The target is an HD domain-containing protein from Bacteria, and the binder is a 75-residue minibinder.

Target sequence: MELKDQYFHSLLKYTKALSVALGFRDLLTHLHSKRVMGLSVQIGKHFGLSNNEINILKIAAEFHDIGKIGIPDHILLKSSAFDEDEWSIMKQHSEIGEKILASAEVKGAQHVALIVRHHHEYYNGLGYPDKLAGKNIPVCARIISIADSYDAMAETRSYSRRRAHSEIMDILHQESGTKHDPELIAVFSEIIETSQYKAGHFNPV

Starting design, the first reference: DKEIERILRELKRRVENDARAKKFYEILRELWEEYKRIKRQIDMDDPGDRRFLETLKRILLAALRILLEYARRQQ

This is the structural model for those sequences.
Amino acid sequence: MELKDQYFHSLLKYTKALSVALGFRDLLTHLHSKRVMGLSVQIGKHFGLSNNEINILKIAAEFHDIGKIGIPDHILLKSSAFDEDEWSIMKQHSEIGEKILASAEVKGAQHVALIVRHHHEYYNGLGYPDKLAGKNIPVCARIISIADSYDAMAETRSYSRRRAHSEIMDILHQESGTKHDPELIAVFSEIIETSQYKAGHFNPV
Amino acid sequence: DKEIERILRELKRRVENDARAKKFYEILRELWEEYKRIKRQIDMDDPGDRRFLETLKRILLAALRILLEYARRQQ
């Protein structure tokens, strides 16, 4: 086993520990990351990603928000809408997460880091941080974007209200081709109706 | 390094009666021991290795500070 592969394993262990620590500060952030990982894997498998791609997706999805450790608490934990300056700072979490995950300097870590960097890109090129468009956005980042949007609308109690599943699906369909990859929205629509991660769905009786 | 050890000593006292936080404290303490082992193995002349080691330390310190803040608020 190469020394740099040991570095990536260590990085994931420390990053996992930080994710757990964030649960002591903000439990919703930790639970959100777990649900986004589960949804992303369901989308990726139905879309036909290889086992290696699924492994990369799992890691990137679980840690997609790890860069929030670099966001000041008064912004991160704010209960009201962000102003323009606060929003500019919050957007940095994608680049901060990339830096954390790329630090091992191995191919797997760099691949995960790239996905984390781009998980807020919009399919139409109006996202951040690089304004990538279409298929220039890594497929795993396009998958995570859908799962992230769905879970944030279903489970958040920060500024916005929790939304019903049908309302979330209406929003996602309206955003097909703009914020989200239409092909992946179609895949998501097929899998979400029987998923344990469906809004309002809890462990069945 | 000295800040991390100070935080670990304070955490040991503060989390003694909080089973969940104590279990996590033990995990962070083990990561600190792992960090020190990695530091002994790394070629400090390699800039990439130094950056990697610094990143591990920053992650660990961030996790420790969050747990410490939590533990202080339970008092």
């Amino acid at each position: 086993m190469e020394l740099k592969d040991q570095y990536f394993h260590s990085l994931l262990k420390y990053t996992k520990a930080l994710s757990v620590a964030l649960g002591f500060r903000d439990l919703l952030t930790h639970l959100h990351s777990k649900r986004v990982m589960g949804l992303s894997v369901q989308i990726g498998k139905h879309f036909g990603l290889s086992n290696n791609e699924i492994n990369i997706l799992k890691i990137a999805a679980e840690f997609h928000d790890i860069g929030k450790i670099g966001i000041p608490d008064h912004i991160l934990l704010k209960s009201s809408a962000f102003d323009e300056d606060e929003w500019s700072i919050m957007k940095q979490h994608s680049e901060i997460g990339e830096k954390i995950l790329a630090s091992a300097e191995v191919k797997g870590a760099q691949h995960v880091a790239l996905i984390v960097r781009h998980h807020h890109e919009y399919y139409n090129g109006l996202g951040y941080p690089d304004k990538l468009a279409g298929k220039n956005i890594p497929v795993c980042a396009r998958i995570i974007s859908i799962a992230d949007s769905y879970d944030a609308m279903a489970e958040t109690r920060s500024y916005s209200r929790r939304r019903a599943h049908s309302e979330i699906m209406d929003i996602l369909h309206q955003e097909s081709g703009t914020k989200h990859d239409p092909e992946l929205i179609a895949v998501f629509s097929e899998i979400i109706e029987t998923s344990q991660y469906k809004a309002g769905h809890f462990n069945p009786v | 390094d000295k800040e991390i050890e100070r935080i670990l000593r304070e955490l040991k006292r503060r989390v003694e009666n909080d089973a969940r936080a104590k279990k996590f404290y033990e995990i962070l303490r083990e990561l600190w021991e792992e960090y020190k082992r990695i530091k002994r193995q790394i070629d400090m002349d390699d800039p990439g290795d130094r950056r990697f080691l610094e990143t591990l330390k920053r992650i660990l310190l961030a996790a420790l500070r969050i747990l410490l803040e939590y533990a202080r608020r339970q008092q």

Everything reported here, structures and outcomes alike, is computed; nothing has been measured.

The first design carries two replacements on the binder's helix 3, L56A and I59T. In the reference, Leu56 packs against the target's Leu11 and Tyr14, while Ile59 sits among the target's Tyr14, Leu18 and Ile100. The pair ranks far worse, and the reference stays. The model finds no clear placement for this variant, so its new contacts cannot be read. A likely reason is that both replacements give up greasy surface where the target is mostly apolar.

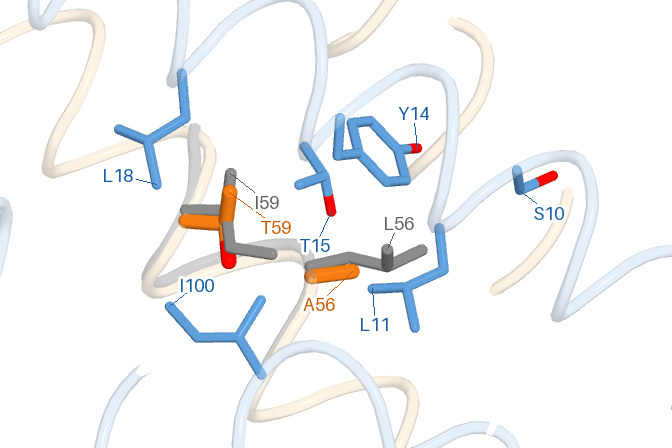
Close-up of L56A and I59T, with the old side chains gray, the new ones orange, and the target's Ser10, Leu11, Tyr14, Thr15, Leu18 and Ile100 blue. These views use one predicted model apiece and draw its polar contacts as dashes; only those that persist from model to model count as bonds in the text.

Next come E34Y on helix 2 and R51N on helix 3. Glu34 hydrogen-bonds to the target's Ser10 and forms a salt bridge with its Lys13; Arg51 forms a salt bridge with the target's Glu105. Predicted affinity is far lower, so the reference is kept. Tyr34 still hydrogen-bonds to Ser10 and now packs on Ser10 and Tyr14, and Asn51 hydrogen-bonds to the backbone of Ser103. Asparagine has no charge to offer Glu105, which may contribute, but the contacts do not account for so large a drop.

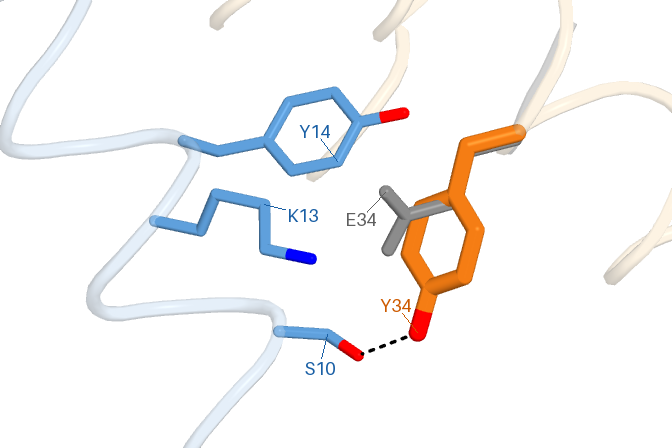
Close-up of E34Y beside the target's Ser10, Lys13 and Tyr14.

I59T returns in another design, this time with I66R, also on helix 3. Ile66 packs on the target's Ala21, Leu22 and Arg25. This design scores far below the reference, which remains in place. Again no reliable pose emerges. Arginine at 66 would bring a positive charge towards the target's Arg25 and replace an apolar side chain, a plausible source of trouble, though the share owed to each replacement is unknown.

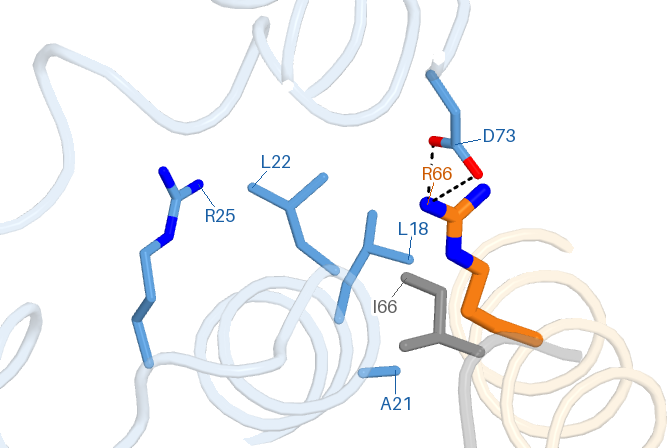
Close-up of I66R with the target's Leu18, Ala21, Leu22, Arg25 and Asp73.

F52Y and R58F are both on helix 3. Phe52 packs on the target's Tyr7 and Ser103, whereas Arg58 has no lasting contact with the target. Together they are predicted to boost binding, and this design becomes the reference. Tyr52 keeps the packing and adds a hydrogen bond to the backbone of Tyr7; Phe58 now rests on the target's Ile69. Tyrosine probably suits position 52 because it retains the aromatic ring while adding a polar group, but the gain belongs to the pair.

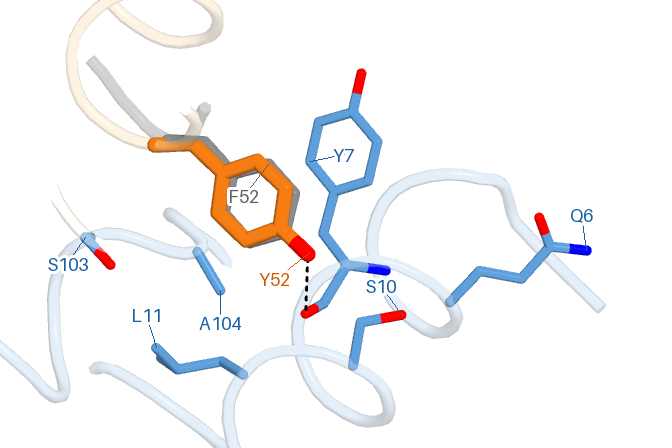
Close-up of F52Y with the target's Gln6, Tyr7, Ser10, Leu11, Ser103 and Ala104.

The new reference then receives D49R and I59M. Asp49, at the start of helix 3, pairs with the target's Lys4 and both hydrogen-bonds to and packs on its Tyr7. Ile59 touches the target's Tyr14, Thr15, Leu18 and Ile100. The design ranks better and is carried forward. Arg49 loses the salt bridge but still packs on Tyr7, and it hydrogen-bonds to the backbone of Ala104. Met59 keeps all of isoleucine's partners and adds Leu11, perhaps because its side chain is longer and still apolar.

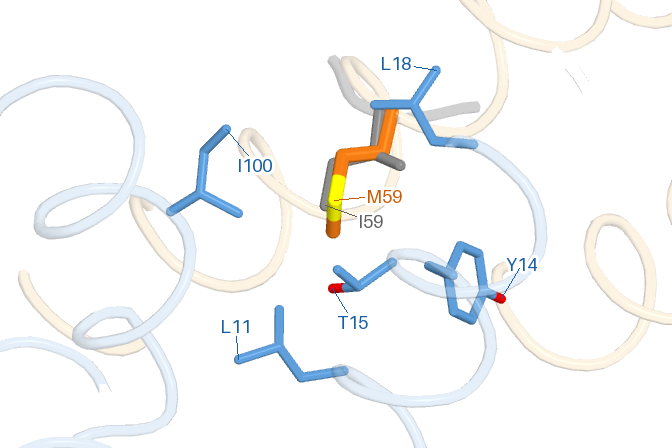
Close-up of I59M among the target's Leu11, Tyr14, Thr15, Leu18 and Ile100.

I42Y, in the loop before helix 3, is paired with L60Q on that helix. Ile42 packs on the target's Tyr7 and Leu60 on its Tyr14. This combination is predicted to diminish binding, and the reference holds. Both new side chains touch the same tyrosines as before, but Arg49 loses its hydrogen bond to the backbone of Ala104. Polar glutamine may be a poorer partner than leucine for the ring of Tyr14.

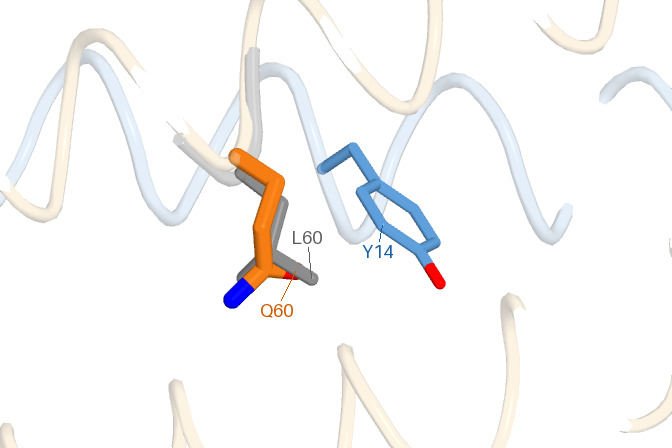
Close-up of L60Q against the target's Tyr14.

In Y52Q with A63I, the first replacement alters the tyrosine that hydrogen-bonds to the backbone of the target's Tyr7 and packs on Tyr7, Ser103 and Ala104. The second enlarges Ala63, which packs on the target's Leu18. The design ranks far worse and is not adopted. Gln52 keeps Tyr7 and hydrogen-bonds to the backbone of Ser103; Ile63 gains Ala17. Nearby, Ile42 and Arg49 no longer pack on Tyr7, and Tyr35 loses its backbone hydrogen bond to Tyr14. Loss of the aromatic ring at 52 is one likely factor.

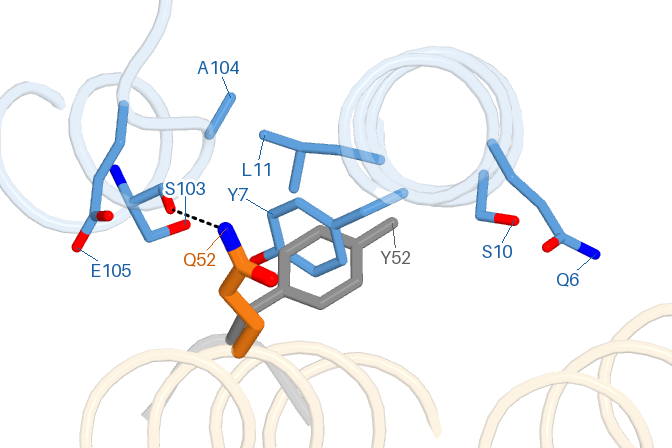
Close-up of Y52Q with the target's Gln6, Tyr7, Ser10, Leu11, Ser103, Ala104 and Glu105.

Position 52 changes again in Y52E, joined by F58M, which alters the phenylalanine resting on the target's Ile69. Predicted affinity is lower, and the reference is unchanged. Glu52 packs only on Tyr7, without the hydrogen bond to its backbone, and Met58 has no steady partner. Arg49 also loses its contacts with Tyr7 and Ala104. Here too the missing ring at 52 is a reasonable suspect.

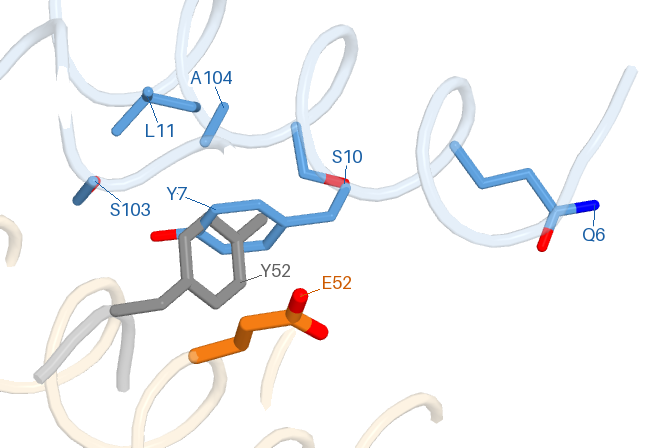
Close-up of Y52E with the target's Gln6, Tyr7, Ser10, Leu11, Ser103 and Ala104.

E34L and G48A follow. Glu34 bonds to the target's Ser10 and Lys13 as before, while Gly48, at the start of helix 3, only grazes Ser103 and Glu105. The result is about level with the reference, which is retained. Leu34 exchanges the polar contacts for packing on Tyr14, and Ala48 still only grazes Glu105. Apolar contact with Tyr14 may offset the lost salt bridge.

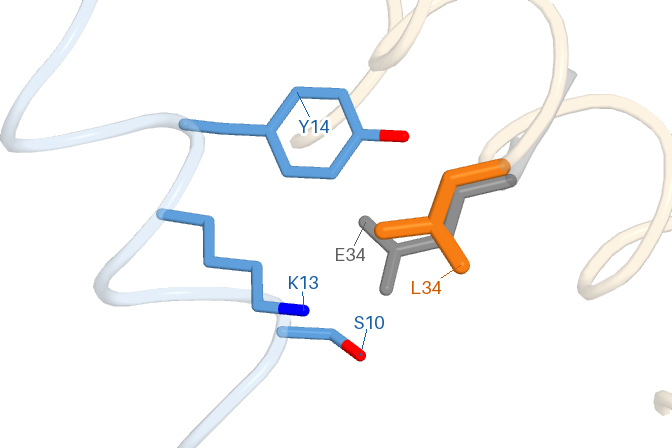
Close-up of E34L with the target's Ser10, Lys13 and Tyr14.

L31Q on helix 2 is combined with L56V on helix 3. Leu31 packs on the target's Lys13 and Tyr14, and its backbone hydrogen-bonds to Tyr14; Leu56 packs on Leu11 and Tyr14. The design is predicted to destabilize the complex badly, and the reference stands. Gln31 keeps the backbone bond and packs on Tyr14, with a new hydrogen bond to the backbone of Lys13. Val56 loses Leu11, and Glu34 loses both Ser10 and Lys13. Less apolar side chain at both positions is a likely cause.

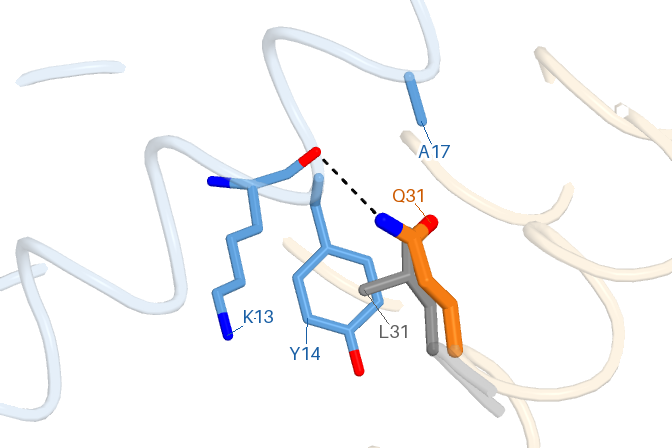
Close-up of L31Q with the target's Lys13, Tyr14 and Ala17.

Four replacements arrive together: F24L on helix 2, and M59L, A62S and E69D on helix 3. The binder's Phe24 packs on the target's Ala17, Val20, Ala21 and Phe24; Met59 has the five partners described above; Ala62 packs on Ile69; Glu69 has no steady contact. This design scores above the reference and replaces it. Leu24 gives up only Ala17, Leu59 keeps just Tyr14 and Thr15, Ser62 stays on Ile69, and Asp69 remains without a partner. Tyr52 gains Val106. The contacts do not explain the improvement, nor show which replacement matters.

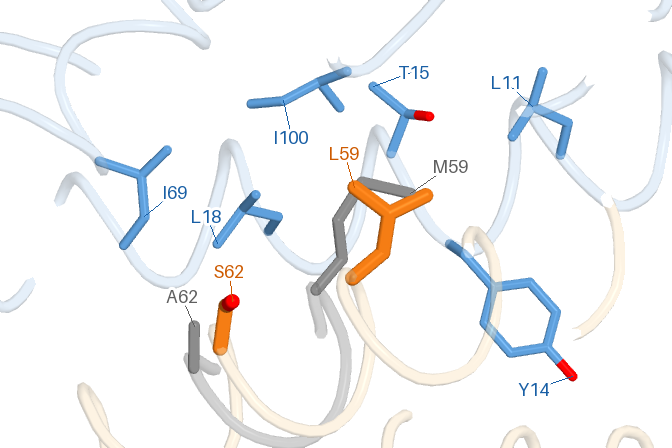
Close-up of M59L and A62S with the target's Leu11, Tyr14, Thr15, Leu18, Ile69 and Ile100.

Another four follow: L31K, Y35H and I38E on helix 2, with R51K on helix 3. Leu31 has the contacts already described, Tyr35 packs on the target's Tyr14 and bonds to it through its backbone, Ile38 brushes Ser10 and Tyr14, and Arg51 packs on and pairs with Glu105. The set ranks about even with the reference, which is kept. Lys31 preserves all of leucine's contacts, His35 only the backbone bond, and Lys51 only the packing; Glu38 brushes Tyr7 and Ser10. Lysine's long hydrocarbon portion may explain why it can stand in for leucine at 31.

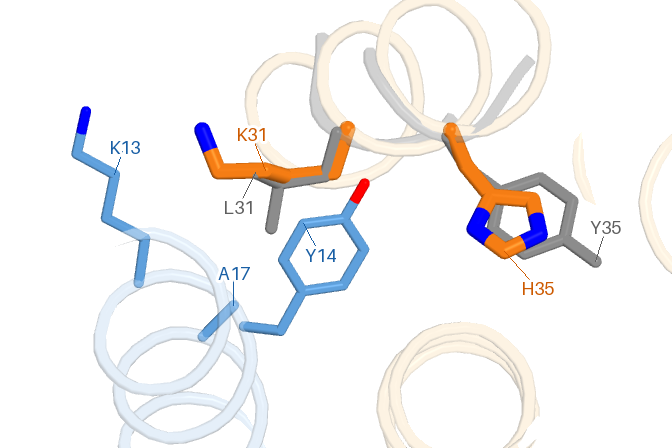
Close-up of L31K and Y35H with the target's Lys13, Tyr14 and Ala17.

A21G, I27A and L31F on helix 2 are tested with L67E on helix 3. Ala21 and Leu67 both pack on the target's Phe24, Ile27 lightly touches its Ala17, and Leu31 covers Lys13 and Tyr14. Predicted affinity is far lower, leaving the reference in place. No dependable pose is available. Glutamate at 67 would set a charge against the apolar ring of Phe24, one probable contributor among four.

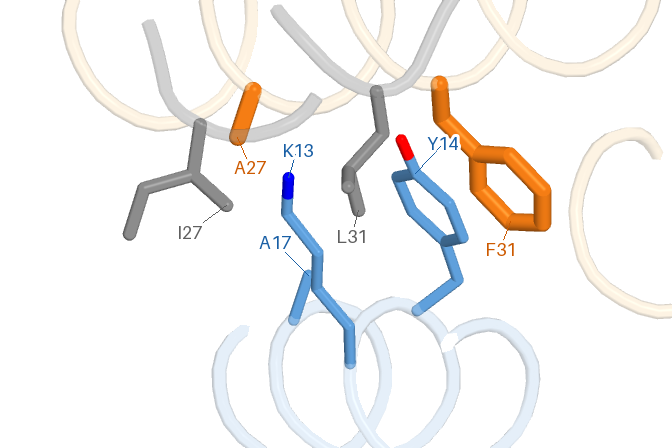
Close-up of I27A and L31F with the target's Lys13, Tyr14 and Ala17.

The next set is R20E, A21D, R49Y and T55E. Arg20 packs on the target's Phe24 and hydrogen-bonds to the backbone of Gly23; Ala21 also packs on Phe24; Arg49 packs on Tyr7; Thr55 packs on Ala104 and hydrogen-bonds to the backbone of Ser103 and Ala104. The design ranks far worse, and the reference remains. Its placement is too uncertain to interpret. Three new acidic side chains, two of them near Phe24, probably fit this surface poorly.

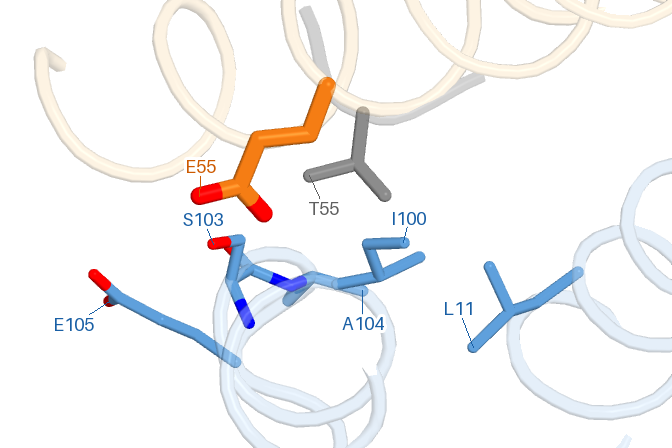
Close-up of T55E, laid onto the reference's pose, with the target's Leu11, Ile100, Ser103, Ala104 and Glu105.

L24A, R49L, Y52M and T55Y alter four contact positions. Leu24 packs on the target's Val20, Ala21 and Phe24, and Tyr52 holds Tyr7, Ala104 and Val106; Arg49 and Thr55 are as just described. This set falls far below the reference, which is retained. The variant has no trustworthy pose. Methionine's side chain cannot make the hydrogen bond that Tyr52 makes to the backbone of Tyr7, which may be part of the cost.

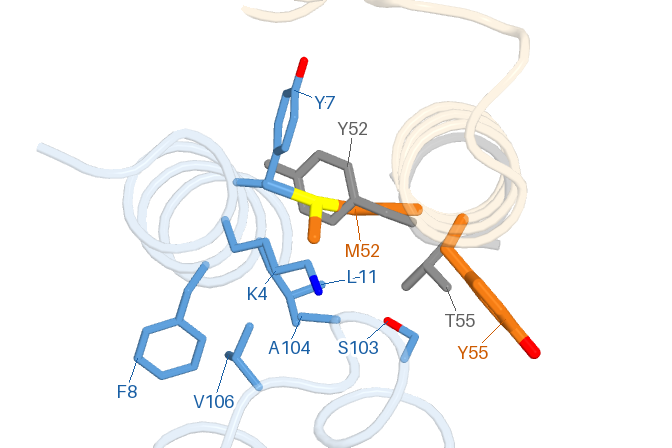
Close-up of Y52M and T55Y with the target's Lys4, Tyr7, Phe8, Leu11, Ser103, Ala104 and Val106.

G48K and L56M are a smaller step. Gly48 only skims the target's Ala104 and Glu105, and Leu56 packs on Leu11 and Tyr14. The outcome is close to a tie, and the reference is not replaced. Lys48 now packs on Glu105, while Met56 keeps both partners and adds Ser10. Methionine is apolar and similar in size to leucine, so the swap at 56 is plausibly mild.

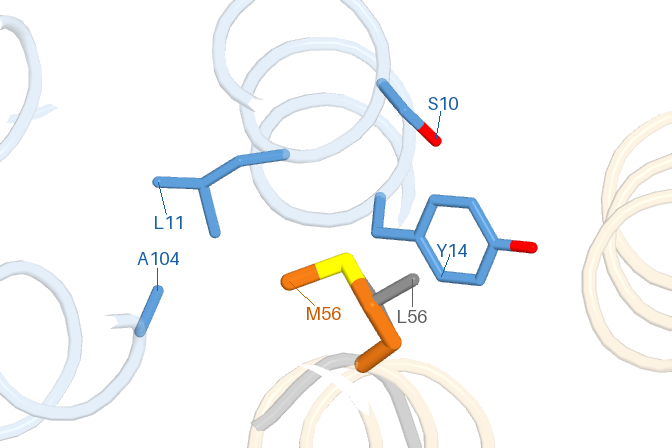
Close-up of L56M with the target's Ser10, Leu11, Tyr14 and Ala104.

G48E, T55D, L56E and L59V all fall on helix 3. Gly48, Thr55 and Leu56 have the contacts given above, and Leu59 packs on the target's Tyr14 and Thr15. The design is predicted to diminish binding greatly, so the reference persists. The model gives no firm position for it. Glutamate at 56 would place a charge where Leu11 and Tyr14 had an apolar partner, a likely but unisolated fault.

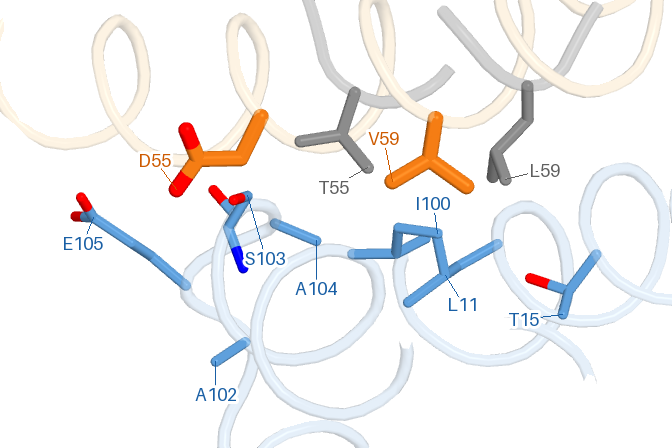
Close-up of T55D and L59V, laid onto the reference's pose, with the target's Leu11, Thr15, Ile100, Ala102, Ser103, Ala104 and Glu105.

L31W is joined by R49Y. Leu31 packs on the target's Lys13 and Tyr14 and bonds to Tyr14 through its backbone; Arg49 packs on Tyr7. The pair ranks far worse, and the reference is unchanged. Trp31 and Tyr49 nevertheless show the same contacts as the residues they replace. Elsewhere, Arg51 no longer packs on Glu105, and Tyr52 loses Val106. These shifts do not clearly explain so large a loss.

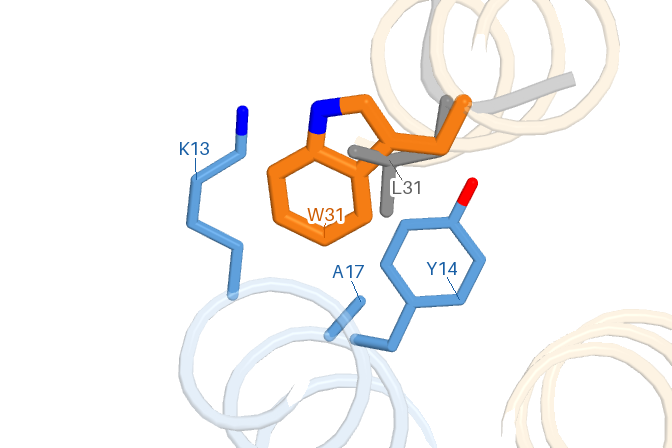
Close-up of L31W with the target's Lys13, Tyr14 and Ala17.

The best design overall is the one that introduced F24L, M59L, A62S and E69D, built on F52Y, R58F and D49R. It ranks far better than the starting design.

Best design: DKEIERILRELKRRVENDARAKKLYEILRELWEEYKRIKRQIDMDDPGRRRYLETLKFLLLSALRILLDYARRQQ

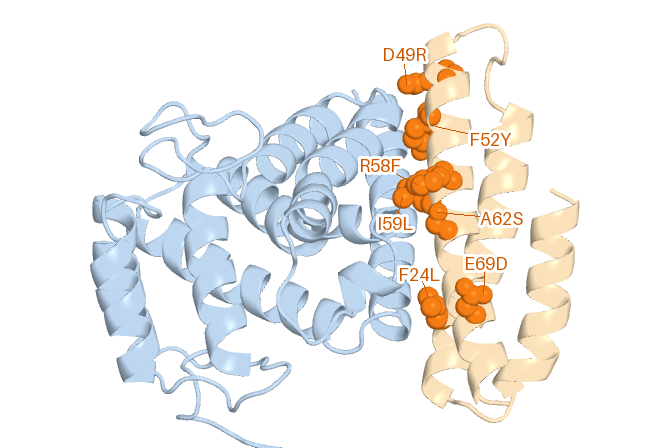
The whole complex, with the target pale blue, the binder pale orange, and the side chains that differ from the start shown as orange spheres.

The predictions favor a binder that lays two helices against this target with an apolar core. Leucine suits position 56, and methionine appears tolerated; alanine, valine and glutamate appear only in designs that rank far worse. Position 59 accepts isoleucine, methionine or leucine, while threonine and valine occur only in losing sets. Leu24, Leu60, Ala63, Ile66 and Leu67 complete the greasy surface, and charge at 66 or 67 is best avoided.

Around this core, position 52 favors tyrosine, which pairs a ring with a hydrogen bond to the backbone of the target's Tyr7; glutamine, glutamate and methionine all accompany losses. Thr55 is best kept, since aspartate, glutamate and tyrosine there all belong to designs that fall far behind. Arg49 is preferred over the original aspartate, with tyrosine and leucine seen only in losing company. A positive residue at 51 suits the target's Glu105. At 31, leucine or lysine works, while glutamine, phenylalanine and tryptophan come with large losses. Position 34 is more forgiving: glutamate and leucine rank about equally. Most of these replacements were tried in groups, so the lessons for single positions remain tentative.